Substitutions in a Minibinder Against a Four Helix Bundle Protein

The target is a four helix bundle protein from a Deltaproteobacteria bacterium, and the sequence shown may be one domain of it: MLRIYRVALDVVRRLQPYVVQIRRRQPSLADQLDRAGDTTVLGIAEGSRSLGKIRGQHYSRGAASMDEAIGCIDLALAKGHIGSFEGDLREAMKQIIGTLIKCVGR
The starting binder is a minibinder of 90 residues: MSLVEEVNAEIDRAESNEELVAVLRRSVARLAEALRSGEITKAQLYSILLHFFDRHDELGEDDGSFDAAMIEAQRVLAGPISSASSGDSQ

This is the structural model for those sequences.
Amino acid sequence: MLRIYRVALDVVRRLQPYVVQIRRRQPSLADQLDRAGDTTVLGIAEGSRSLGKIRGQHYSRGAASMDEAIGCIDLALAKGHIGSFEGDLREAMKQIIGTLIKCVGR
Amino acid sequence: MSLVEEVNAEIDRAESNEELVAVLRRSVARLAEALRSGEITKAQLYSILLHFFDRHDELGEDDGSFDAAMIEAQRVLAGPISSASSGDSQ
């Protein structure tokens, strides 16, 4: 899980310029995106230290939080707070979700 | 010299996995306190952790000790990260 933890750290770091840009127009949405990223990082960390159902709960929360982050980005695009979003960053976000969901089922 | 600059310099100076692990273990508590106090931001912390991962890759040694130290760091940093996420950035 340290591999996906590293990926999540990189994603959250790369999201920061978008958080800053969104905050200029809608601070509440920027805060939501920022917290969703941090909660993903925390869910991976807590799940990696956990066993059984507790492990799955933390990974599931992490996946849901990253999915929320994608929703924040889609909303920011729809409202015009950002003009575009890096496709490879969106794919990395989806990869985190997919990996965490697989770990819940395992 | 700032805490960020100091820790990054120590990471760059590590020439073995053993040295890098020592840097990580002695830096975690200070990084946690710095985040709690607002001396560093979450973005700065995440960048430092990524630097540890990058340096570990560059050194090419994998005896499990870096992974163990990073897992312990995650445990120590969870509270501070959670608190910083609830609060304002300044």
Every structure and every binding outcome described here is the output of a structure prediction model, and none has been measured.

Take the starting binder as the first working design, meaning the best so far. Rank the mutant with lysine 42 to glutamate, tyrosine 46 to lysine and leucine 49 to methionine against it: which is predicted to bind the target more strongly? All three residues lie on the binder's third helix. Lys42 forms salt bridges with target Asp34 and Asp38, Tyr46 covers target Leu9 and Val12 and hydrogen-bonds to Asp38, and Leu49 also rests on Leu9.

Prediction: the working design, by a wide margin, so it stays as it is. The model finds no binding pose for the mutant that it trusts, so there are no new contacts to read. A likely reason is charge: glutamate faces the target's aspartates, and lysine replaces an aromatic ring beside greasy residues. The substitutions are not separated here.

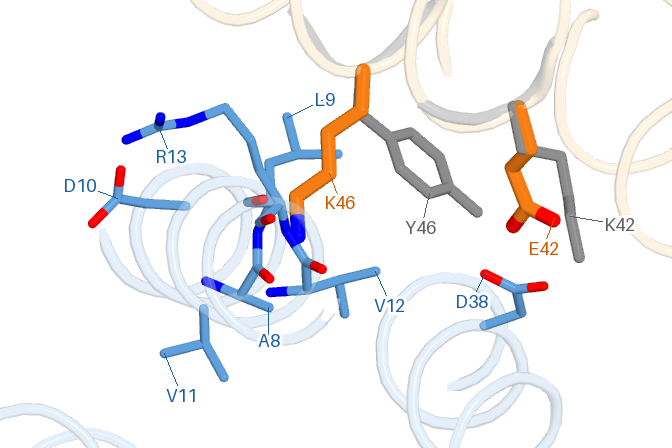
Lysine 42 to glutamate and tyrosine 46 to lysine, laid onto the earlier design's pose, with old side chains gray, new ones orange and target residues, including Leu9, Val12 and Asp38, blue. Dashes in these pictures mark polar contacts in a single prediction; only those that persist from model to model count as bonds in the text.

Does changing isoleucine 71 to leucine, glutamine 74 to histidine and serine 82 to leucine compromise predicted recognition of the target? These sit on the binder's fourth helix. Ile71 touches target Leu2, Gln74 lies against Tyr5 and Ala45, and Ser82 only grazes Leu42.

Prediction: no, recognition is about the same, and the working design is kept. Leu71 now meets target Ala45, Ser48 and Arg49 instead of Leu2, His74 gains a hydrogen bond to Tyr5, and Leu82 settles on Leu42. Binder Met70 loses its hold on Leu2, which may offset some of the gain.

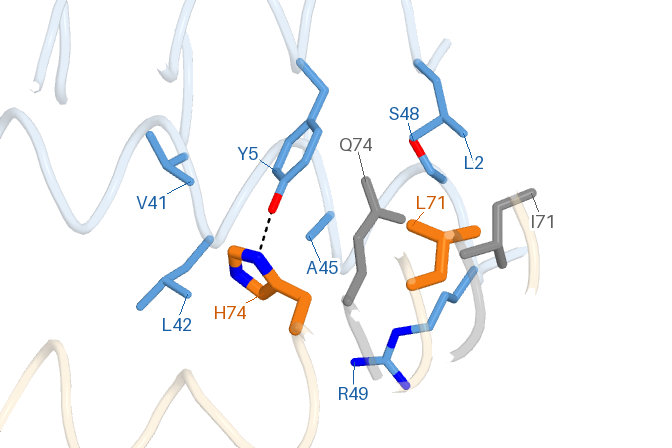
Isoleucine 71 to leucine and glutamine 74 to histidine, with target Tyr5, Ala45, Ser48 and Arg49 among the residues drawn.

How does the mutant with leucine 50 to methionine and serine 85 to asparagine stack up against the working design on predicted binding? Leu50, on the third helix, sits against target Leu9, Asp10 and Arg13. Ser85, in the loop after the fourth helix, hydrogen-bonds to Asp38.

Prediction: far behind it, so neither substitution is carried forward. Met50 still reaches Leu9 and Asp10, trading Arg13 for Arg6, while Asn85 leaves Asp38 and lies against Asp34. The lost hydrogen bond may matter, but these modest changes don't fully explain so large a drop.

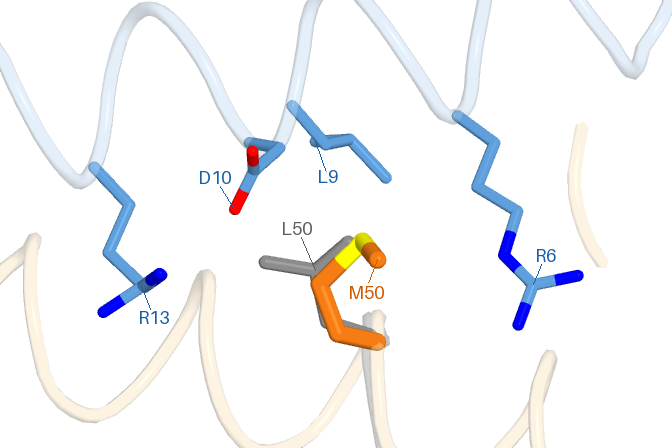
Leucine 50 to methionine, with target Arg6, Leu9, Asp10 and Arg13.

Say whether lysine 42 to proline together with glutamine 74 to asparagine hurts or helps the binder's predicted binding. Lys42 holds its salt bridges with target Asp34 and Asp38. Gln74 touches Tyr5 and Ala45.

Prediction: neither; the mutant comes out about level, and the working design is unchanged. Pro42 has only a faint contact with Asp38 and no salt bridge, while Asn74 hydrogen-bonds to Tyr5 but gives up Ala45. Binder Tyr46 now leans on Asp38, which perhaps makes up for part of the loss. In this pairing, at least, the lysine's charge looks dispensable.

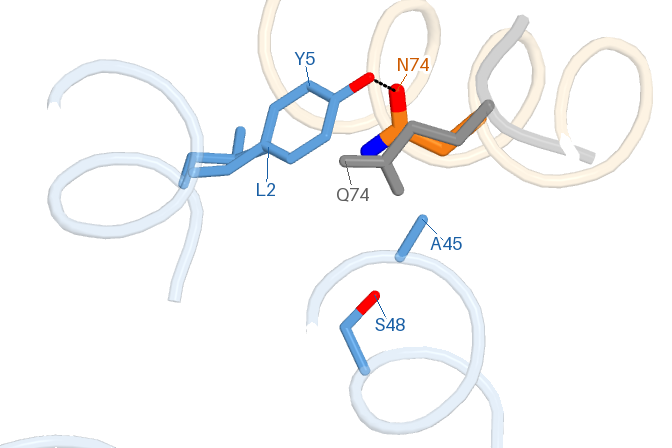
Glutamine 74 to asparagine, with target Leu2, Tyr5, Ala45 and Ser48.

Is the mutant with tyrosine 46 to histidine and phenylalanine 53 to methionine predicted to be a stronger binder than the working design? Tyr46 covers target Leu9 and Val12 and hydrogen-bonds to Asp38. Phe53, further along the same helix, nestles among Leu2, Tyr5, Arg6 and Leu9.

Prediction: no, much weaker, and the working design stands. His46 keeps Leu9 and Val12 and adds Arg13, but loses the bond to Asp38. Met53 drops Leu9, though its backbone now hydrogen-bonds to Arg6. The likely cost is replacing two large aromatic side chains with a more polar ring and a flexible chain; which matters more is unknown.

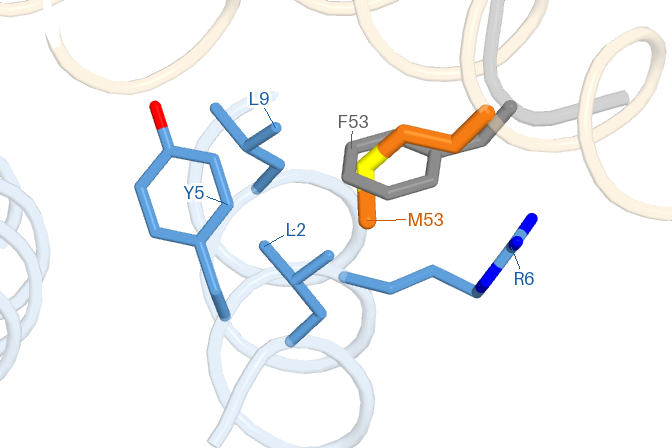
Phenylalanine 53 to methionine, with target Leu2, Tyr5, Arg6 and Leu9.

Is predicted binding better after serine 82 to methionine and serine 86 to alanine, or not? Ser82, near the end of the fourth helix, just brushes target Leu42. Ser86, in the loop beyond, has no lasting contact with the target.

Prediction: better, yes, and both substitutions join the working design. Met82 lies firmly against Leu42, and binder Ala78 comes to rest there too, while Met70 loses Leu2. A longer, greasier side chain probably suits Leu42 better than serine does. Ala86 still makes no steady contact, so its share is unclear.

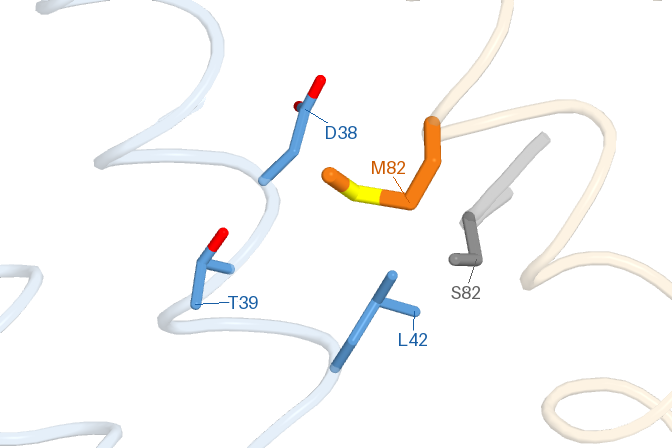
Serine 82 to methionine, with target Asp38, Thr39 and Leu42.

Rank the mutant with lysine 42 to tyrosine and arginine 75 to valine against the working design: which is predicted to bind more strongly? Lys42 still pairs with target Asp34 and Asp38. Arg75, on the fourth helix, lies against target Arg49 despite their like charges.

Prediction: the working design, by a large margin, so it remains. The whole pose shifts. Tyr42 touches Asp38 without a salt bridge, Val75 still rests on Arg49, and binder Phe53 loses Leu9. Losing the lysine's charge is not enough to explain this, since proline 42 came out level; the ring's bulk is a likelier suspect, though valine 75 could share the blame.

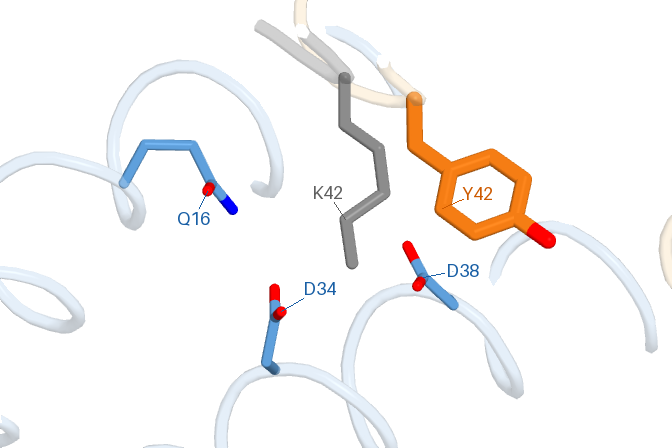
Lysine 42 to tyrosine, with target Gln16, Asp34 and Asp38.

Does changing alanine 43 to serine, tyrosine 46 to asparagine and aspartate 67 to glutamine compromise predicted recognition? Ala43 sits against target Gln16. Tyr46 now covers Leu9, Val12 and Arg13 and hydrogen-bonds to Asp38. Asp67, on the fourth helix, touches Leu2.

Prediction: yes, severely, and the working design is kept. Ser43 has no steady contact, Asn46 only skims Leu9, Val12 and Arg13, and Gln67 holds on to Leu2. The probable reason is that asparagine is too small and polar to cover what the tyrosine ring covered, though the trial does not isolate it.

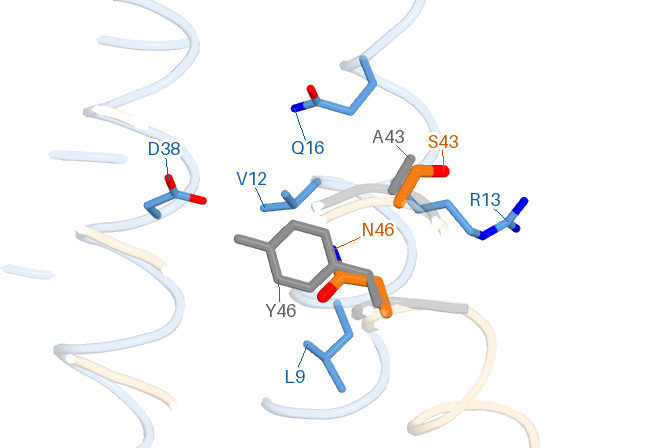
Tyrosine 46 to asparagine and alanine 43 to serine, with target Leu9, Val12, Arg13, Gln16 and Asp38.

How does the mutant with histidine 56 to lysine and glutamine 74 to histidine stack up against the working design on predicted binding? His56, on the third helix, has no steady contact with the target. Gln74 lies on target Tyr5 and Ala45.

Prediction: roughly level, so the working design does not change. Lys56 also stays clear of the target. His74 keeps Tyr5 and Ala45 and gains a hydrogen bond to Tyr5, yet this brings no visible benefit. Both polar side chains appear to be tolerated at position 74.

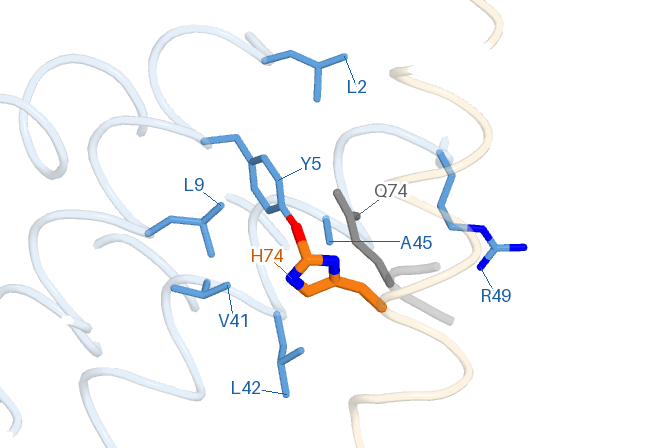
Glutamine 74 to histidine, with target Tyr5, Val41, Leu42 and Ala45 among the residues drawn.

Say whether tyrosine 46 to glutamate, aspartate 54 to threonine and isoleucine 71 to valine hurt or help the binder's predicted binding. Tyr46 covers target Leu9, Val12 and Arg13 and bonds to Asp38. Asp54, on the third helix, forms a salt bridge with Arg6, and Ile71 rests on Arg49.

Prediction: they hurt it badly, and none is adopted. The model gives no pose it trusts, so the new contacts cannot be read. Glutamate puts a charge beside greasy residues and near Asp38, and threonine cannot form the salt bridge to Arg6. Either could plausibly be costly, and the trial cannot divide the blame.

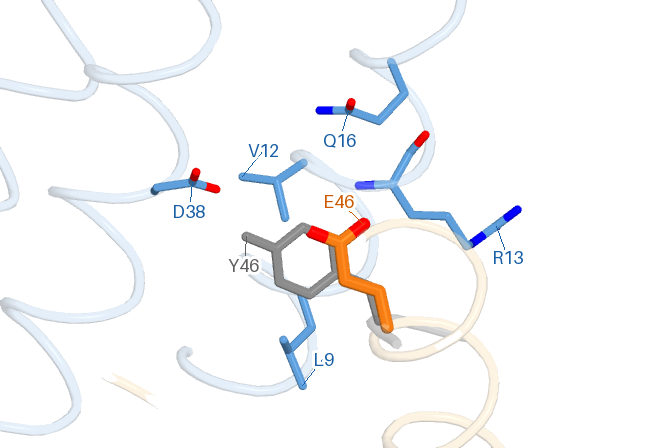
Tyrosine 46 to glutamate, with target Leu9, Val12, Arg13, Gln16 and Asp38.

Is the mutant with alanine 43 to threonine, tyrosine 46 to phenylalanine and isoleucine 71 to leucine predicted to be a stronger binder than the working design? Ala43 touches target Gln16. Tyr46 covers Leu9, Val12 and Arg13 and bonds to Asp38. Ile71 rests on Arg49.

Prediction: yes, stronger, and all three substitutions enter the working design. Phe46 keeps the same greasy neighbors without the bond to Asp38. Leu71 reaches Leu2, Ala45, Ser48 and Arg49, and its backbone hydrogen-bonds to Arg49. Thr43 makes only light contact with Arg13 and Gln16. The broader reach of Leu71 is a likely contributor, but the three are not told apart.

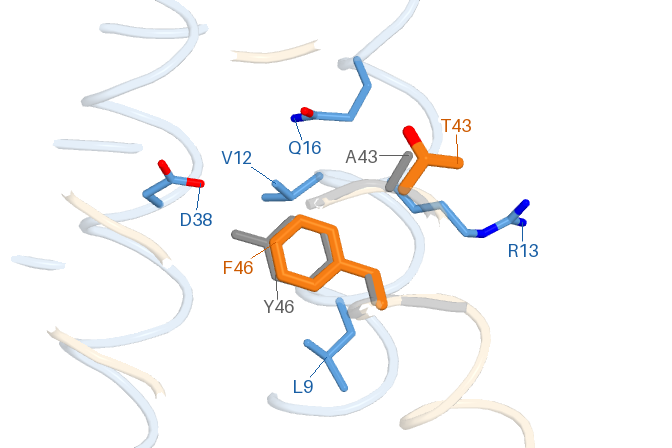
Tyrosine 46 to phenylalanine and alanine 43 to threonine, with target Leu9, Val12, Arg13, Gln16 and Asp38.

Is predicted binding better after leucine 50 to tyrosine and isoleucine 81 to tryptophan, or not? Leu50 sits among target Arg6, Leu9 and Asp10. Ile81, late in the fourth helix, lies against Asp38.

Prediction: not; it is far worse, and the working design holds. Tyr50 keeps only Asp10, while Trp81 reaches Leu9, Asp38 and Val41 and hydrogen-bonds to Asp38. Tyrosine is probably too bulky for leucine's place against Leu9. The tryptophan's added contacts do not rescue the mutant.

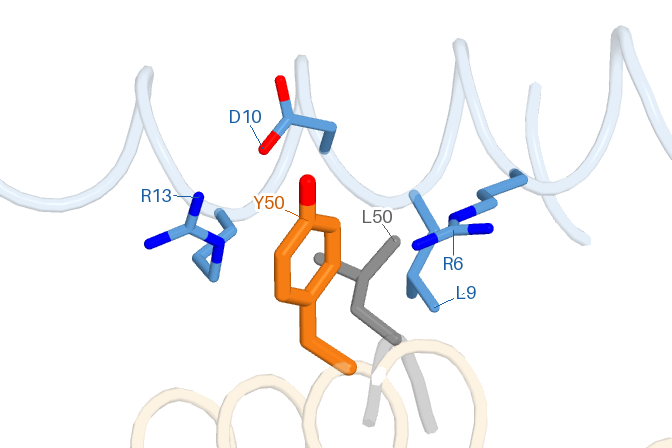
Leucine 50 to tyrosine, with target Arg6, Leu9, Asp10 and Arg13.

Rank the mutant with asparagine 8 to lysine, serine 16 to threonine and glutamine 74 to histidine against the working design: which is predicted to bind more strongly? Asn8, on the first helix, and Ser16, in a loop, have no steady contact with the target. Gln74 now hydrogen-bonds to target Tyr5 and also touches Ala45.

Prediction: the working design, which is retained. Lys8 and Thr16 still stand clear, and His74 keeps its old contacts while adding Val41 and Leu42. Met70 loses Leu2, but the contacts do not really account for the decline.

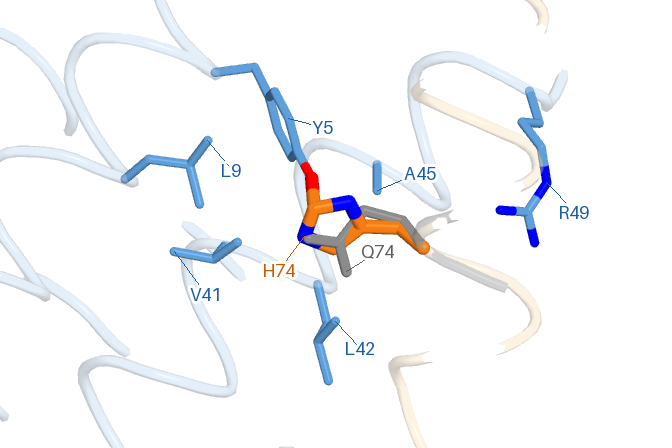
Glutamine 74 to histidine, with target Tyr5, Val41, Leu42 and Ala45 among the residues drawn.

Does changing leucine 71 to aspartate and alanine 78 to leucine compromise predicted recognition? Leu71 touches target Leu2, Ala45, Ser48 and Arg49, with a backbone hydrogen bond to Arg49. Ala78 sits on Leu42.

Prediction: yes, greatly, so the working design is untouched. Asp71 forms a salt bridge with Arg49 but abandons Leu2, Ala45 and Ser48, and Met70 loses Leu2 and Tyr5. Leu78 stays on Leu42. The new salt bridge probably cannot repay the lost greasy contact, although leucine 78 may also play a part.

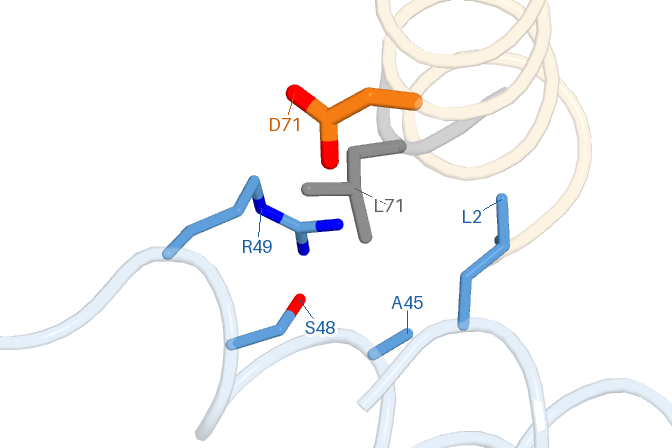
Leucine 71 to aspartate, with target Leu2, Ala45, Ser48 and Arg49.

How does the mutant with glutamate 15 to arginine, valine 28 to alanine and glutamine 74 to histidine stack up against the working design on predicted binding? Glu15, in a loop, and Val28, on the second helix, are away from the target. Gln74 bonds to target Tyr5 and touches Ala45.

Prediction: about level with it, so nothing is carried forward. Arg15 and Ala28 remain without steady contact. His74 keeps its bond to Tyr5 and its place by Ala45, and adds Leu42, while Met70 loses Leu2. Histidine again seems a neutral exchange for glutamine.

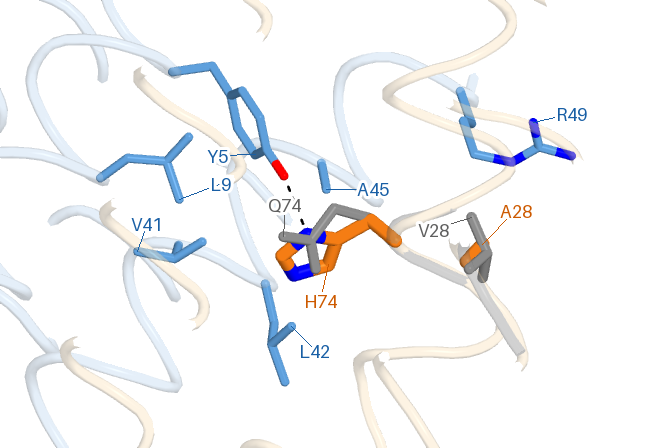
Glutamine 74 to histidine and valine 28 to alanine, with target Tyr5, Leu42 and Ala45 among the residues drawn.

Say whether asparagine 8 to lysine, glutamine 74 to histidine and serine 83 to alanine hurt or help the binder's predicted binding. Asn8 and Ser83, the latter on the fourth helix, have no steady contact with the target. Gln74 bonds to target Tyr5 and touches Ala45.

Prediction: they hurt it, and the working design stays. Lys8 and Ala83 remain clear of the target, and His74 again adds Val41 and Leu42. The contacts offer no explanation. Histidine 74 came out level in other company, so lysine 8, present in both mutants of this kind that fall behind, is a suspect, but not a proven one.

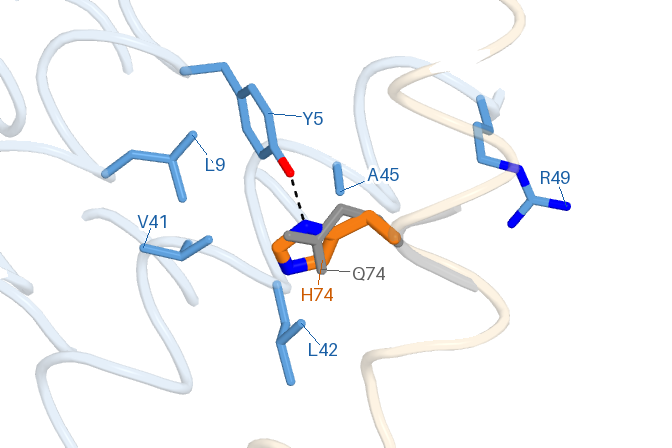
Glutamine 74 to histidine, with target Tyr5, Val41, Leu42 and Ala45 among the residues drawn.

Is the mutant with lysine 42 to tyrosine and alanine 86 to threonine predicted to be a stronger binder than the working design? Lys42 touches target Gln16 and pairs with Asp34 and Asp38. Ala86 now lies on Gln16 and Val19, and its backbone hydrogen-bonds to Arg23 and Asp34.

Prediction: no, much weaker, and neither substitution is kept. The pose shifts again. Tyr42 lies on Asp38 and Leu42 with no salt bridge, Thr86 loses steady contact, and Phe53 lets go of Leu2. A bulky ring at position 42 probably displaces the binder, though the loss at position 86 may add to the damage.

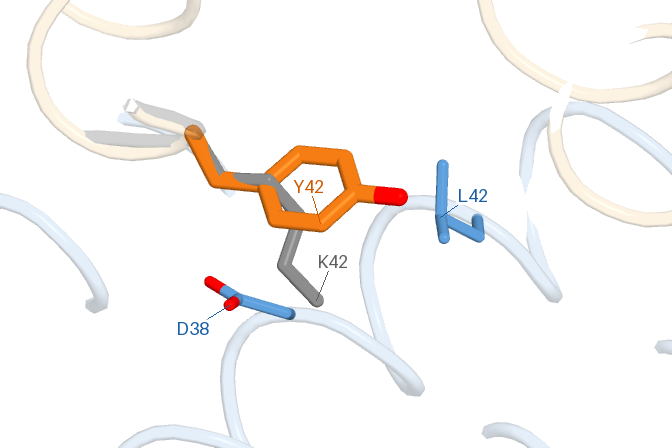
Lysine 42 to tyrosine, with the old binder laid onto the new pose and target Asp38 and Leu42 drawn.

The best design overall carries threonine 43, phenylalanine 46, leucine 71, methionine 82 and alanine 86, and is predicted to bind better than the starting binder: MSLVEEVNAEIDRAESNEELVAVLRRSVARLAEALRSGEITKTQLFSILLHFFDRHDELGEDDGSFDAAMLEAQRVLAGPIMSASAGDSQ

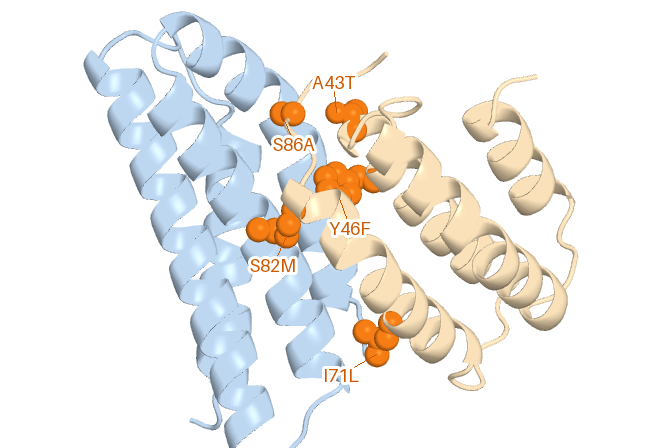
The whole final complex, with the target pale blue, the binder pale orange and the side chains that differ from the start shown as orange spheres.

What does this target want from a binder? The predictions favor a greasy face on the binder's third helix, set against target Leu2, Leu9 and Val12. Position 46 should be a large aromatic: phenylalanine is in the best design and tyrosine also serves, while every mutant with lysine, histidine, asparagine or glutamate there falls far behind, always in company with other changes. Leucine at 50 and phenylalanine at 53 are the safe choices, since the mutants that replace them also fall far behind. Aspartates 54 and 57 face target Arg6 and are sensibly kept, though position 57 is never tested and position 54 only within a group.

On the fourth helix, position 71 favors leucine, which spans Leu2 to Arg49; aspartate there goes with a large loss despite its salt bridge. Methionine at 82 suits target Leu42. Position 74 is forgiving: glutamine, asparagine and histidine can all come out level beside Tyr5.

Near target Asp34 and Asp38, lysine 42 is a sound choice and proline is tolerated, but tyrosine coincides twice with a shifted pose and a large loss, and glutamate belongs to a mutant with no trusted pose. The broad lessons are to avoid placing charge against the greasy patch, to avoid bulk where the helix sits close, and not to assume that an added contact means stronger predicted binding. Changes far from the target are not automatically harmless either, as the mutants with lysine 8 suggest.